Nanobody substitutions against YhjQ

Our target was the putative cysteine-rich protein YhjQ: MVANNKSRECIEACNDCVEACEACITACLRENDVKMMAKCIQLCRDCADICSLCARFEARESQFAKKLCALCADICDACAAECGKHKAEQCKKCAEECRKCAEECRKMAA

Our starting nanobody, numbered sequentially rather than by an antibody scheme, was: QVQLVESGGGSVQAGGSLRLSCAASGYTGYIELVAWFRQAPGKGDERVAVIIPETNHPNYADSVKGRFTISQDNAKNTVYLQMNSLKPEDTALYYCASISYDDKSGVKINWGQGTQVTVSS

Structure prediction before any mutation:
């Protein structure tokens, strides 16, 4: 059985964050000044990577899920801060989803 | 194989300082995040500090803000935790963890064995 409601909410937030980060990467690649977007792209990649891993660990009820969620929240915060600097709609959505994901991951890690 | 080796632990009086090192070897890709955790006797694990190497951005648990500083030396693949104004409550096994990526293995989390810190009153 998938774990409690906190785990389901965290998994959902992680998956939403993956989707938003990937969409943000695509939006950043459409910008004329790729140098300006490079940090955003890199953090979105890292965030998508760890959120994907976090969702899997939670779904399988890994004994390490709480520790990974704490780290996931840290990356999501960094990604949200960087994405929030940019006006593209996908970057705004990414920042919102990363903030929500960090919040849910912290609840799971507590 | 990726290995994380901690060092710098030991015994110190309250108010003292210690510097922990987390030396990394065996990576074939890049490191997305390095963190320090601690496990006090009879307690669960606490994430104490984290650094994101790409941005050199640190974050800290509230319990250690202002007293602990995380830093990195990428030339040595080493992350440090400077611990000042130590309290008996900081007594714990301190261990590092990393999240890394490479093209063959994908995203991995790696755990160190830990180094003991004991703070006496």

Every structure and binding change here came from a computational model, and none was measured.

We began with I99Y in the binder's CDR3, which was predicted to bind far worse than the starting design, our first reference. Ile99 had rested against the target's Ile50 and Leu71, whereas the tyrosine variant could not be placed reliably. A large, polar-tipped ring may have fitted that hydrophobic patch poorly.

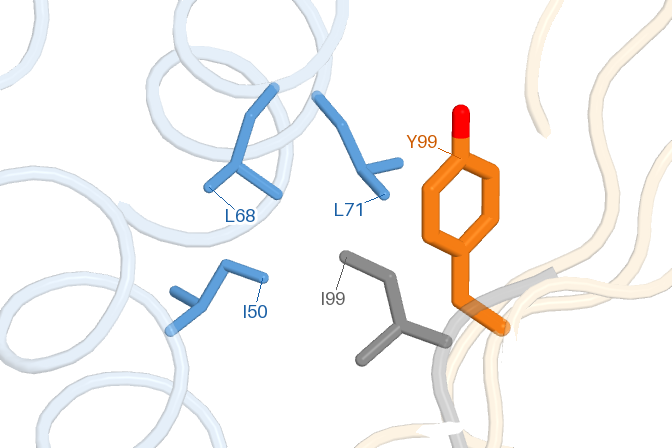
I99Y with target Ile50, Leu68 and Leu71, the old side chain in gray, the new in orange and target residues in blue. Only one of the repeated predictions is pictured each time, with dashes for its possible hydrogen bonds; the text follows the consensus of the predictions, so the two can differ.

The next step was E54L in CDR2, and the model suggested much higher affinity. Glu54 had lain against the target's Gln42; leucine kept that contact and added Leu43. Trading a carboxylate for hydrocarbon beside a target leucine plausibly improved hydrophobic burial. This design became the reference.

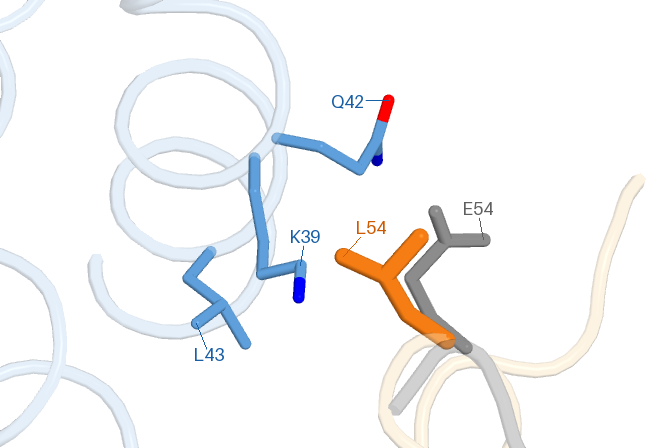
E54L with target Lys39, Gln42 and Leu43.

For Y30L in CDR1, the computed verdict was a large loss, so we kept the reference. Tyr30 had formed a hydrogen bond with the target's Asp46. Leucine, with no donor to offer that carboxylate, only grazed the target's Gln42.

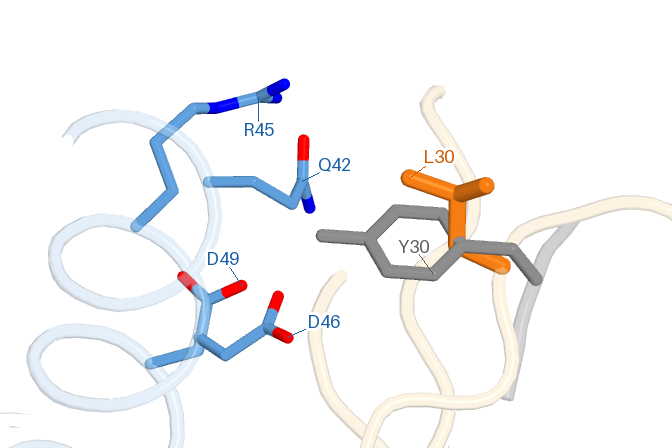
Y30L with target Gln42, Arg45, Asp46 and Asp49.

Computationally, E32L, also in CDR1, bound comparably to the reference and was not kept. Glu32 had sat against the target's Asp46 and Asp49, close to charges like its own. Leucine removed that opposition and touched Asp46 and Ile50. Elsewhere, binder Ile109 gained the target's Leu68 while binder Leu33 lost Ile50, so gains and losses may have cancelled.

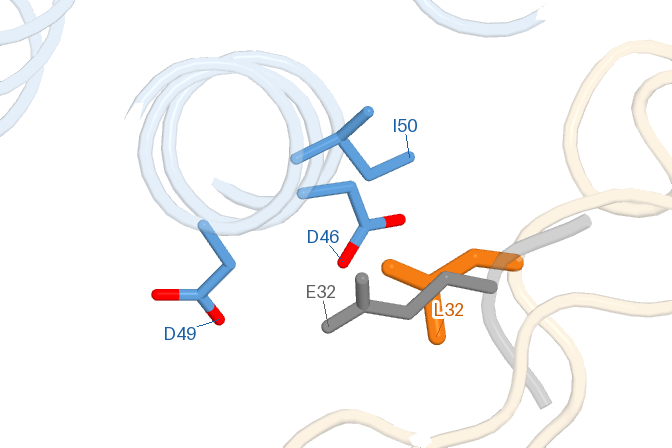
E32L with target Asp46, Asp49 and Ile50.

With N59H in CDR2, the model put affinity far below the reference. Asn59 had hydrogen-bonded to the target's Asp74, and the histidine variant yielded no trustworthy arrangement. Histidine can also donate a hydrogen bond, so perhaps its bulkier ring had the wrong geometry.

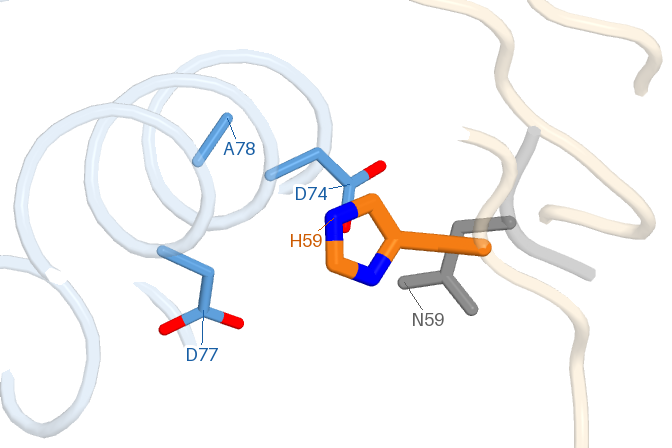
N59H with target Asp74, Asp77 and Ala78.

The predicted verdict on I99V was a steep decline. Valine is only one carbon short of the isoleucine that met the target's Ile50 and Leu71, yet the complex became uncertain. With both a larger and a smaller residue faring badly, this patch seemed to demand a close fit.

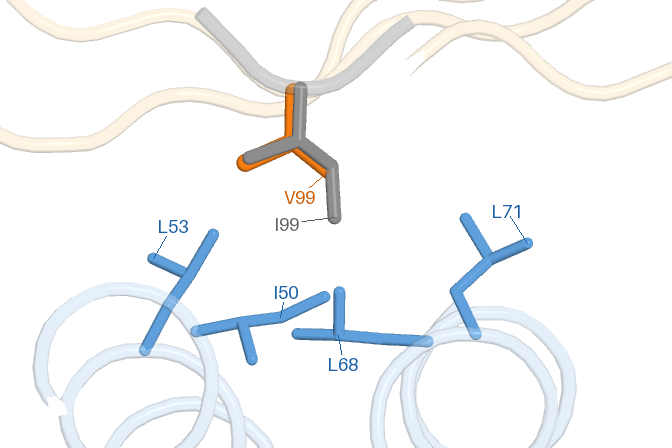
I99V with target Ile50, Leu53, Leu68 and Leu71.

The binder carrying E32D was computed to bind far less well than the reference. Aspartate kept the negative charge near the target's Asp46 and Asp49, but lay snugly against only Asp46. It apparently retained glutamate's repulsion while giving up some of its packing.

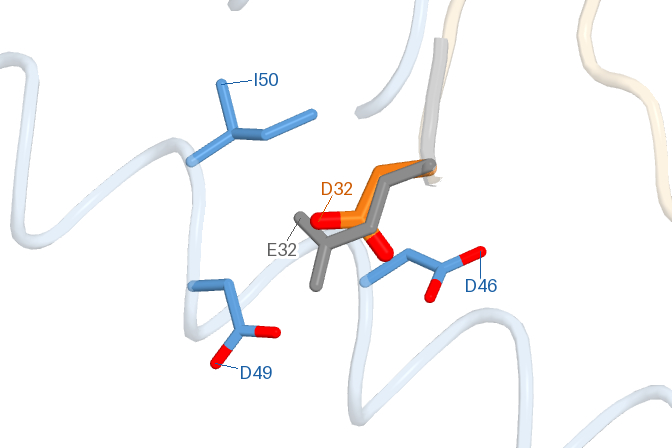
E32D with target Asp46, Asp49 and Ile50.

Next came Y30A/L33G in CDR1, for which the model suggested much lower affinity. These substitutions removed the ring whose hydroxyl bonded to the target's Asp46 and the leucine that covered its Ile50 and Leu71. No dependable binding mode emerged, and we could not divide the loss between them.

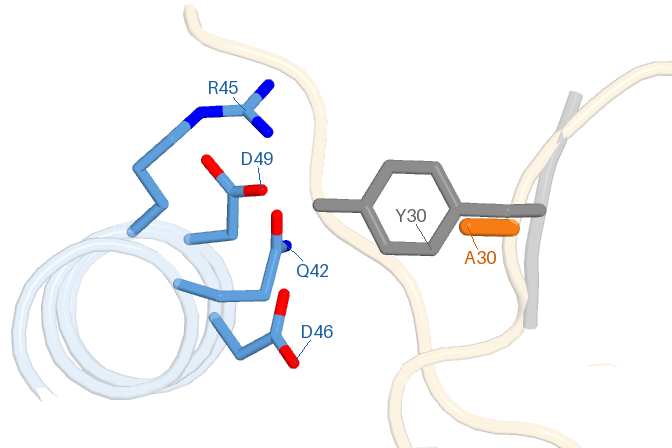
Y30A, with the variant laid onto the earlier design's pose, beside target Gln42, Arg45, Asp46 and Asp49.

For Y30N/I52V, the computed verdict was again a large drop. Tyr30 had bonded to the target's Asp46, and Ile52 in CDR2 had leaned on its Ile75. Both replacements were shorter and may have fallen short of those partners, but the placement was too uncertain to tell which mattered.

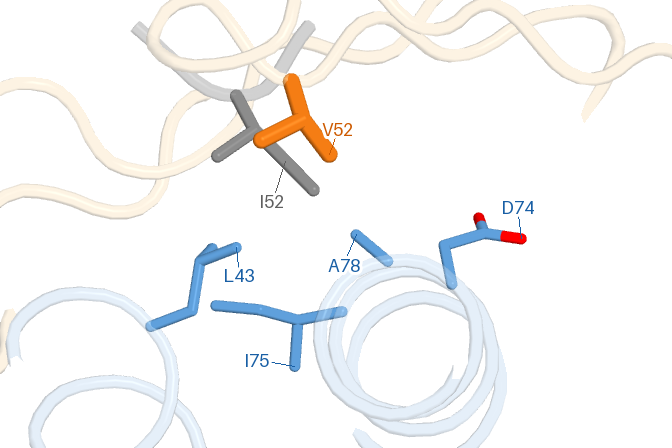
I52V with target Leu43, Asp74, Ile75 and Ala78.

Computationally, Y30W compared unfavorably with the reference. Tryptophan preserved the hydrogen bond to the target's Asp46 and rested against Gln42, so the contacts alone did not explain the loss. Its larger ring may have presented the donor less comfortably.

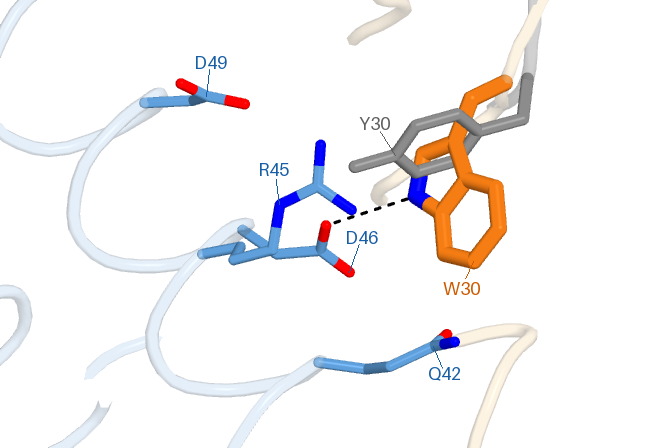
Y30W with target Gln42, Arg45, Asp46 and Asp49.

The model suggested that Y30S also lowered affinity. Serine has a hydroxyl, as tyrosine does, but lacks the reach, and the bond to the target's Asp46 gave way to no lasting contact. Why this cost less than leucine was unclear from the contacts.

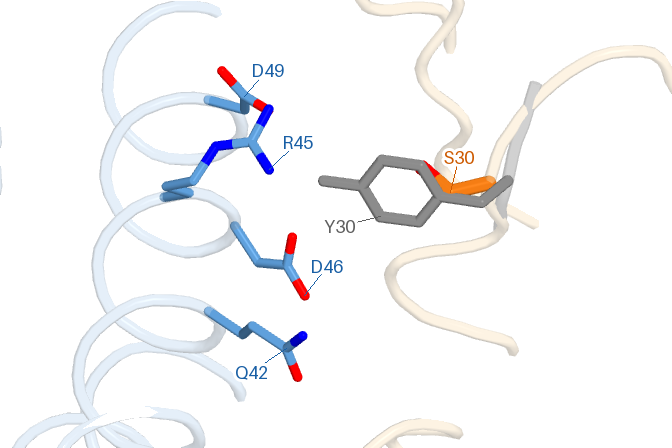
Y30S with target Gln42, Arg45, Asp46 and Asp49.

For Y101R in CDR3, the predicted verdict was an improvement. Tyr101 had merely brushed the target's Arg45 and Asp49. Arginine formed salt bridges with Asp46 and Asp49 while lying alongside Arg45. Attraction to the acidic pair evidently outweighed the neighboring positive charge, and this design, still carrying Leu54, became the reference.

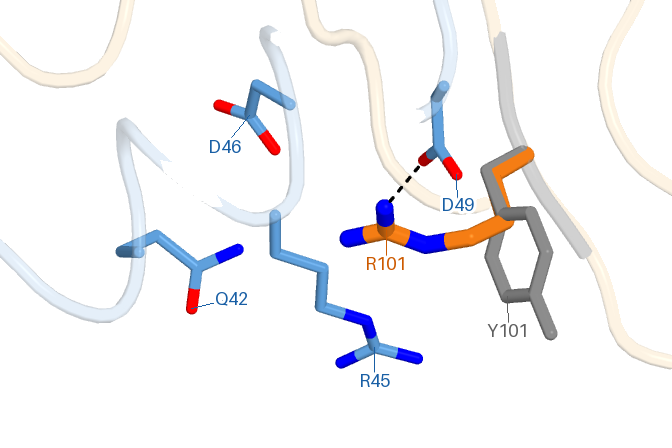
Y101R with target Gln42, Arg45, Asp46 and Asp49.

The binder carrying Y30H/I99L was computed to bind far worse than that reference. Tyr30 had by then been nestling against and hydrogen-bonding to both Gln42 and Asp46 of the target; histidine kept only the Asp46 bond. Leu99 held the target's Ile50 but lost Leu71, and framework Trp111 lost the target's Phe64. Similar chemistry in different shapes thus gave a thinner interface, though neither substitution was tested alone.

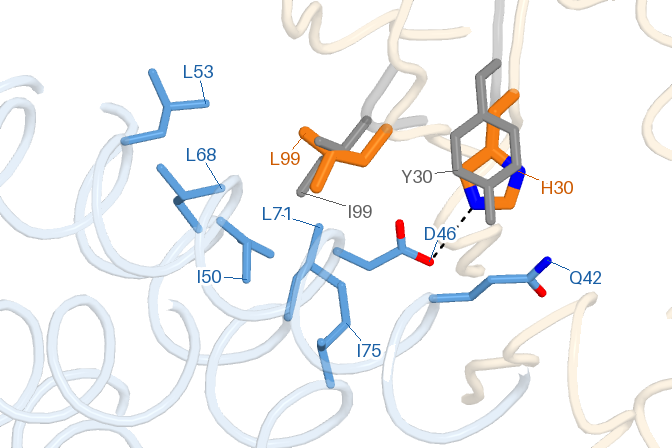
Y30H/I99L with target Gln42, Asp46, Ile50, Leu71 and Ile75.

The model suggested that R101G left affinity lower than before. Glycine gave up the salt bridges to the target's Asp46 and Asp49 and made no persistent contact. Binder Tyr30 also lost its hydrogen bonds to Gln42 and Asp46, although Val107 picked up the target's Leu53. Arginine may therefore have helped to hold the neighboring CDR1 in place.

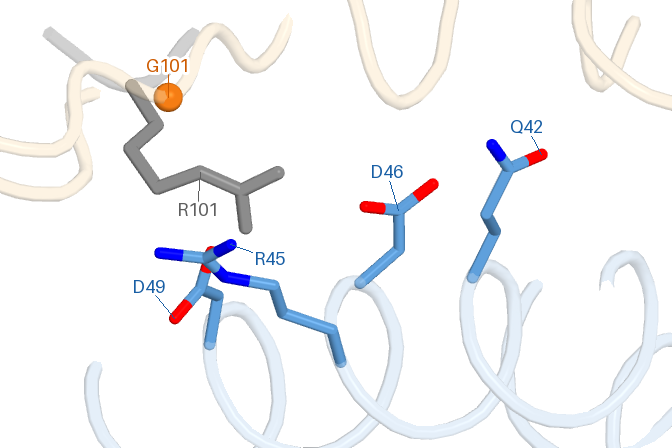
R101G with target Gln42, Arg45, Asp46 and Asp49.

The computed verdict on L33V/I99Y was a severe loss. Leu33 and Ile99 had shared the target's Ile50 and Leu71, and with both replaced the model found no convincing complex. I99Y had already fared very badly alone, so this step said little about Val33.

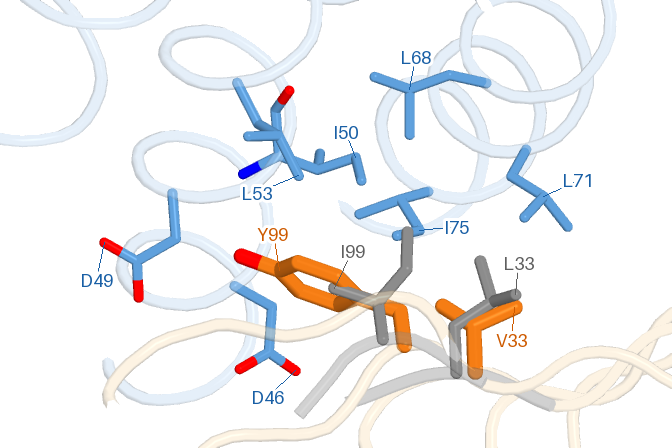
L33V/I99Y with target Ile50, Leu53, Leu68, Leu71 and Ile75.

Computationally, E32N bound less well than the reference. Asparagine replaced glutamate's like-charge pairing with hydrogen bonds to the target's Asp46 and Asp49. However, binder Tyr30 lost its hold on the target's Gln42, and Leu54 lost a contact with Lys39. Those losses may have outweighed the local gain, and removing the charge was evidently not enough.

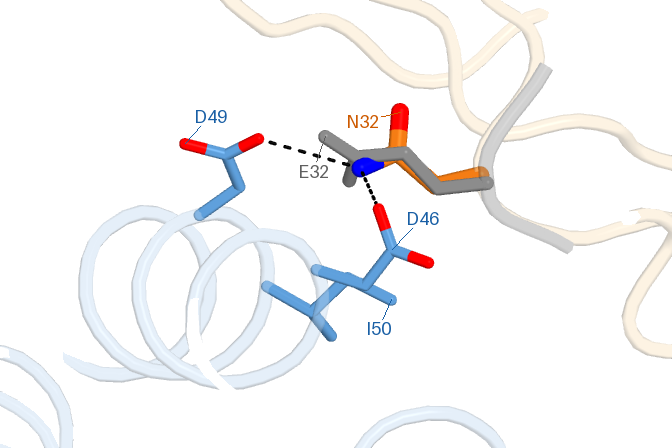
E32N with target Asp46, Asp49 and Ile50.

The model suggested that I52L/K108S left affinity about where it was, and the reference stayed. Leucine took over isoleucine's contact with the target's Ile75, consistent with some tolerance of shape there. In CDR3, Lys108 had made no stable contact, and serine only skimmed the target's Leu53. Binder Leu54 again lost the target's Lys39.

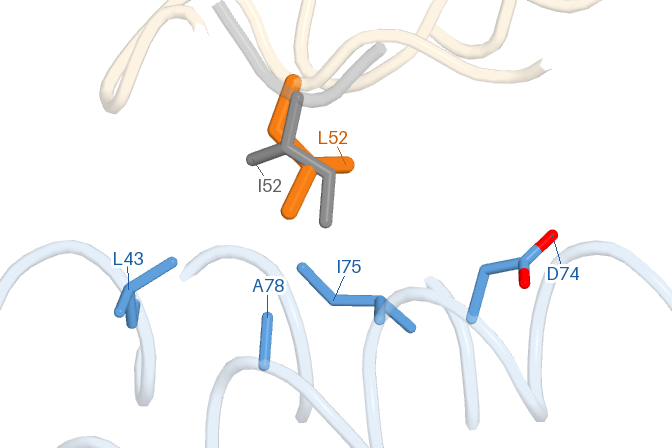
I52L with target Leu43, Asp74, Ile75 and Ala78.

For E32V/G106Q, the predicted verdict was better binding, and both substitutions were kept. Valine removed the negative charge near the target's Asp46 and Asp49 and settled against Asp46 and Ile75. Position 106 in CDR3 made no lasting contact as glycine or glutamine, but neighboring Ser105 gained a hydrogen bond to the target's Arg45. Meanwhile, binder Tyr30 lost its bond to Gln42, Asn59 its bond to Asp74, and Thr55 its contact with Leu43. Charge relief, new packing or a shift in CDR3 could each have contributed, so the credit belonged to the pair.

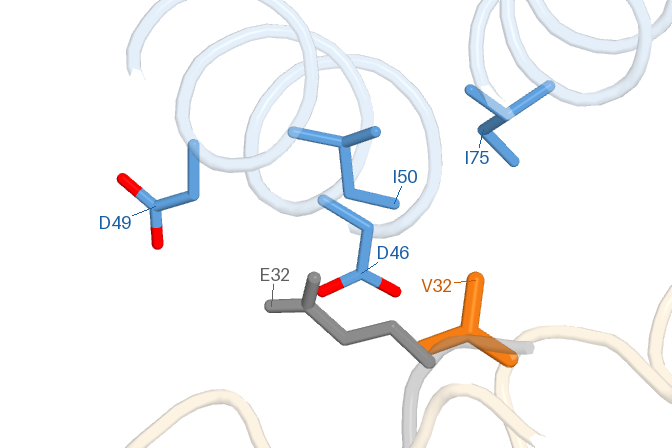
E32V with target Asp46, Asp49, Ile50 and Ile75.

That left E32V/E54L/Y101R/G106Q as the best design overall, with a confidently modelled interface and far better predicted binding than the start. Its sequence was: QVQLVESGGGSVQAGGSLRLSCAASGYTGYIVLVAWFRQAPGKGDERVAVIIPLTNHPNYADSVKGRFTISQDNAKNTVYLQMNSLKPEDTALYYCASISRDDKSQVKINWGQGTQVTVSS

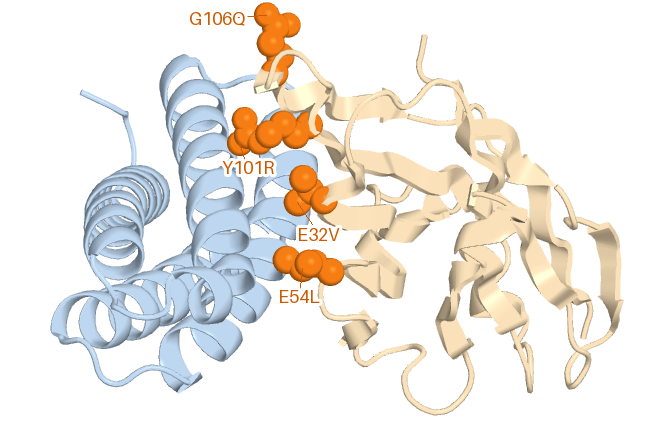
The final complex, with the target in pale blue, the binder in pale orange and side chains that differ from the start as orange spheres.

So what did this helical surface want? The predictions favored closely fitted aliphatic side chains over its hydrophobic residues: binder Ile99 against Ile50 and Leu71, Leu33 beside it on Leu71, isoleucine or perhaps leucine at 52 against Ile75, and Leu54 against Leu43 and its neighbors Lys39 and Gln42. At the target's acidic Asp46 and Asp49, they favored long side chains able to donate hydrogen bonds or pair charges, namely Tyr30 and Arg101. Nearby, Val32 was favored in combination with Gln106.

The framework contributed too, although no step tested it: binder Arg47 formed a salt bridge with the target's Asp74, Phe37 covered Lys67 and Leu71, and Asp45 and Trp111 also lay against Lys67.

The predictions argued against resizing Ile99, replacing Tyr30, stripping away Arg101, or putting histidine at 59 or aspartate or asparagine at 32. Overall, they favored snug hydrophobic packing and a positive charge facing the acidic pair, with the surrounding contacts largely preserved.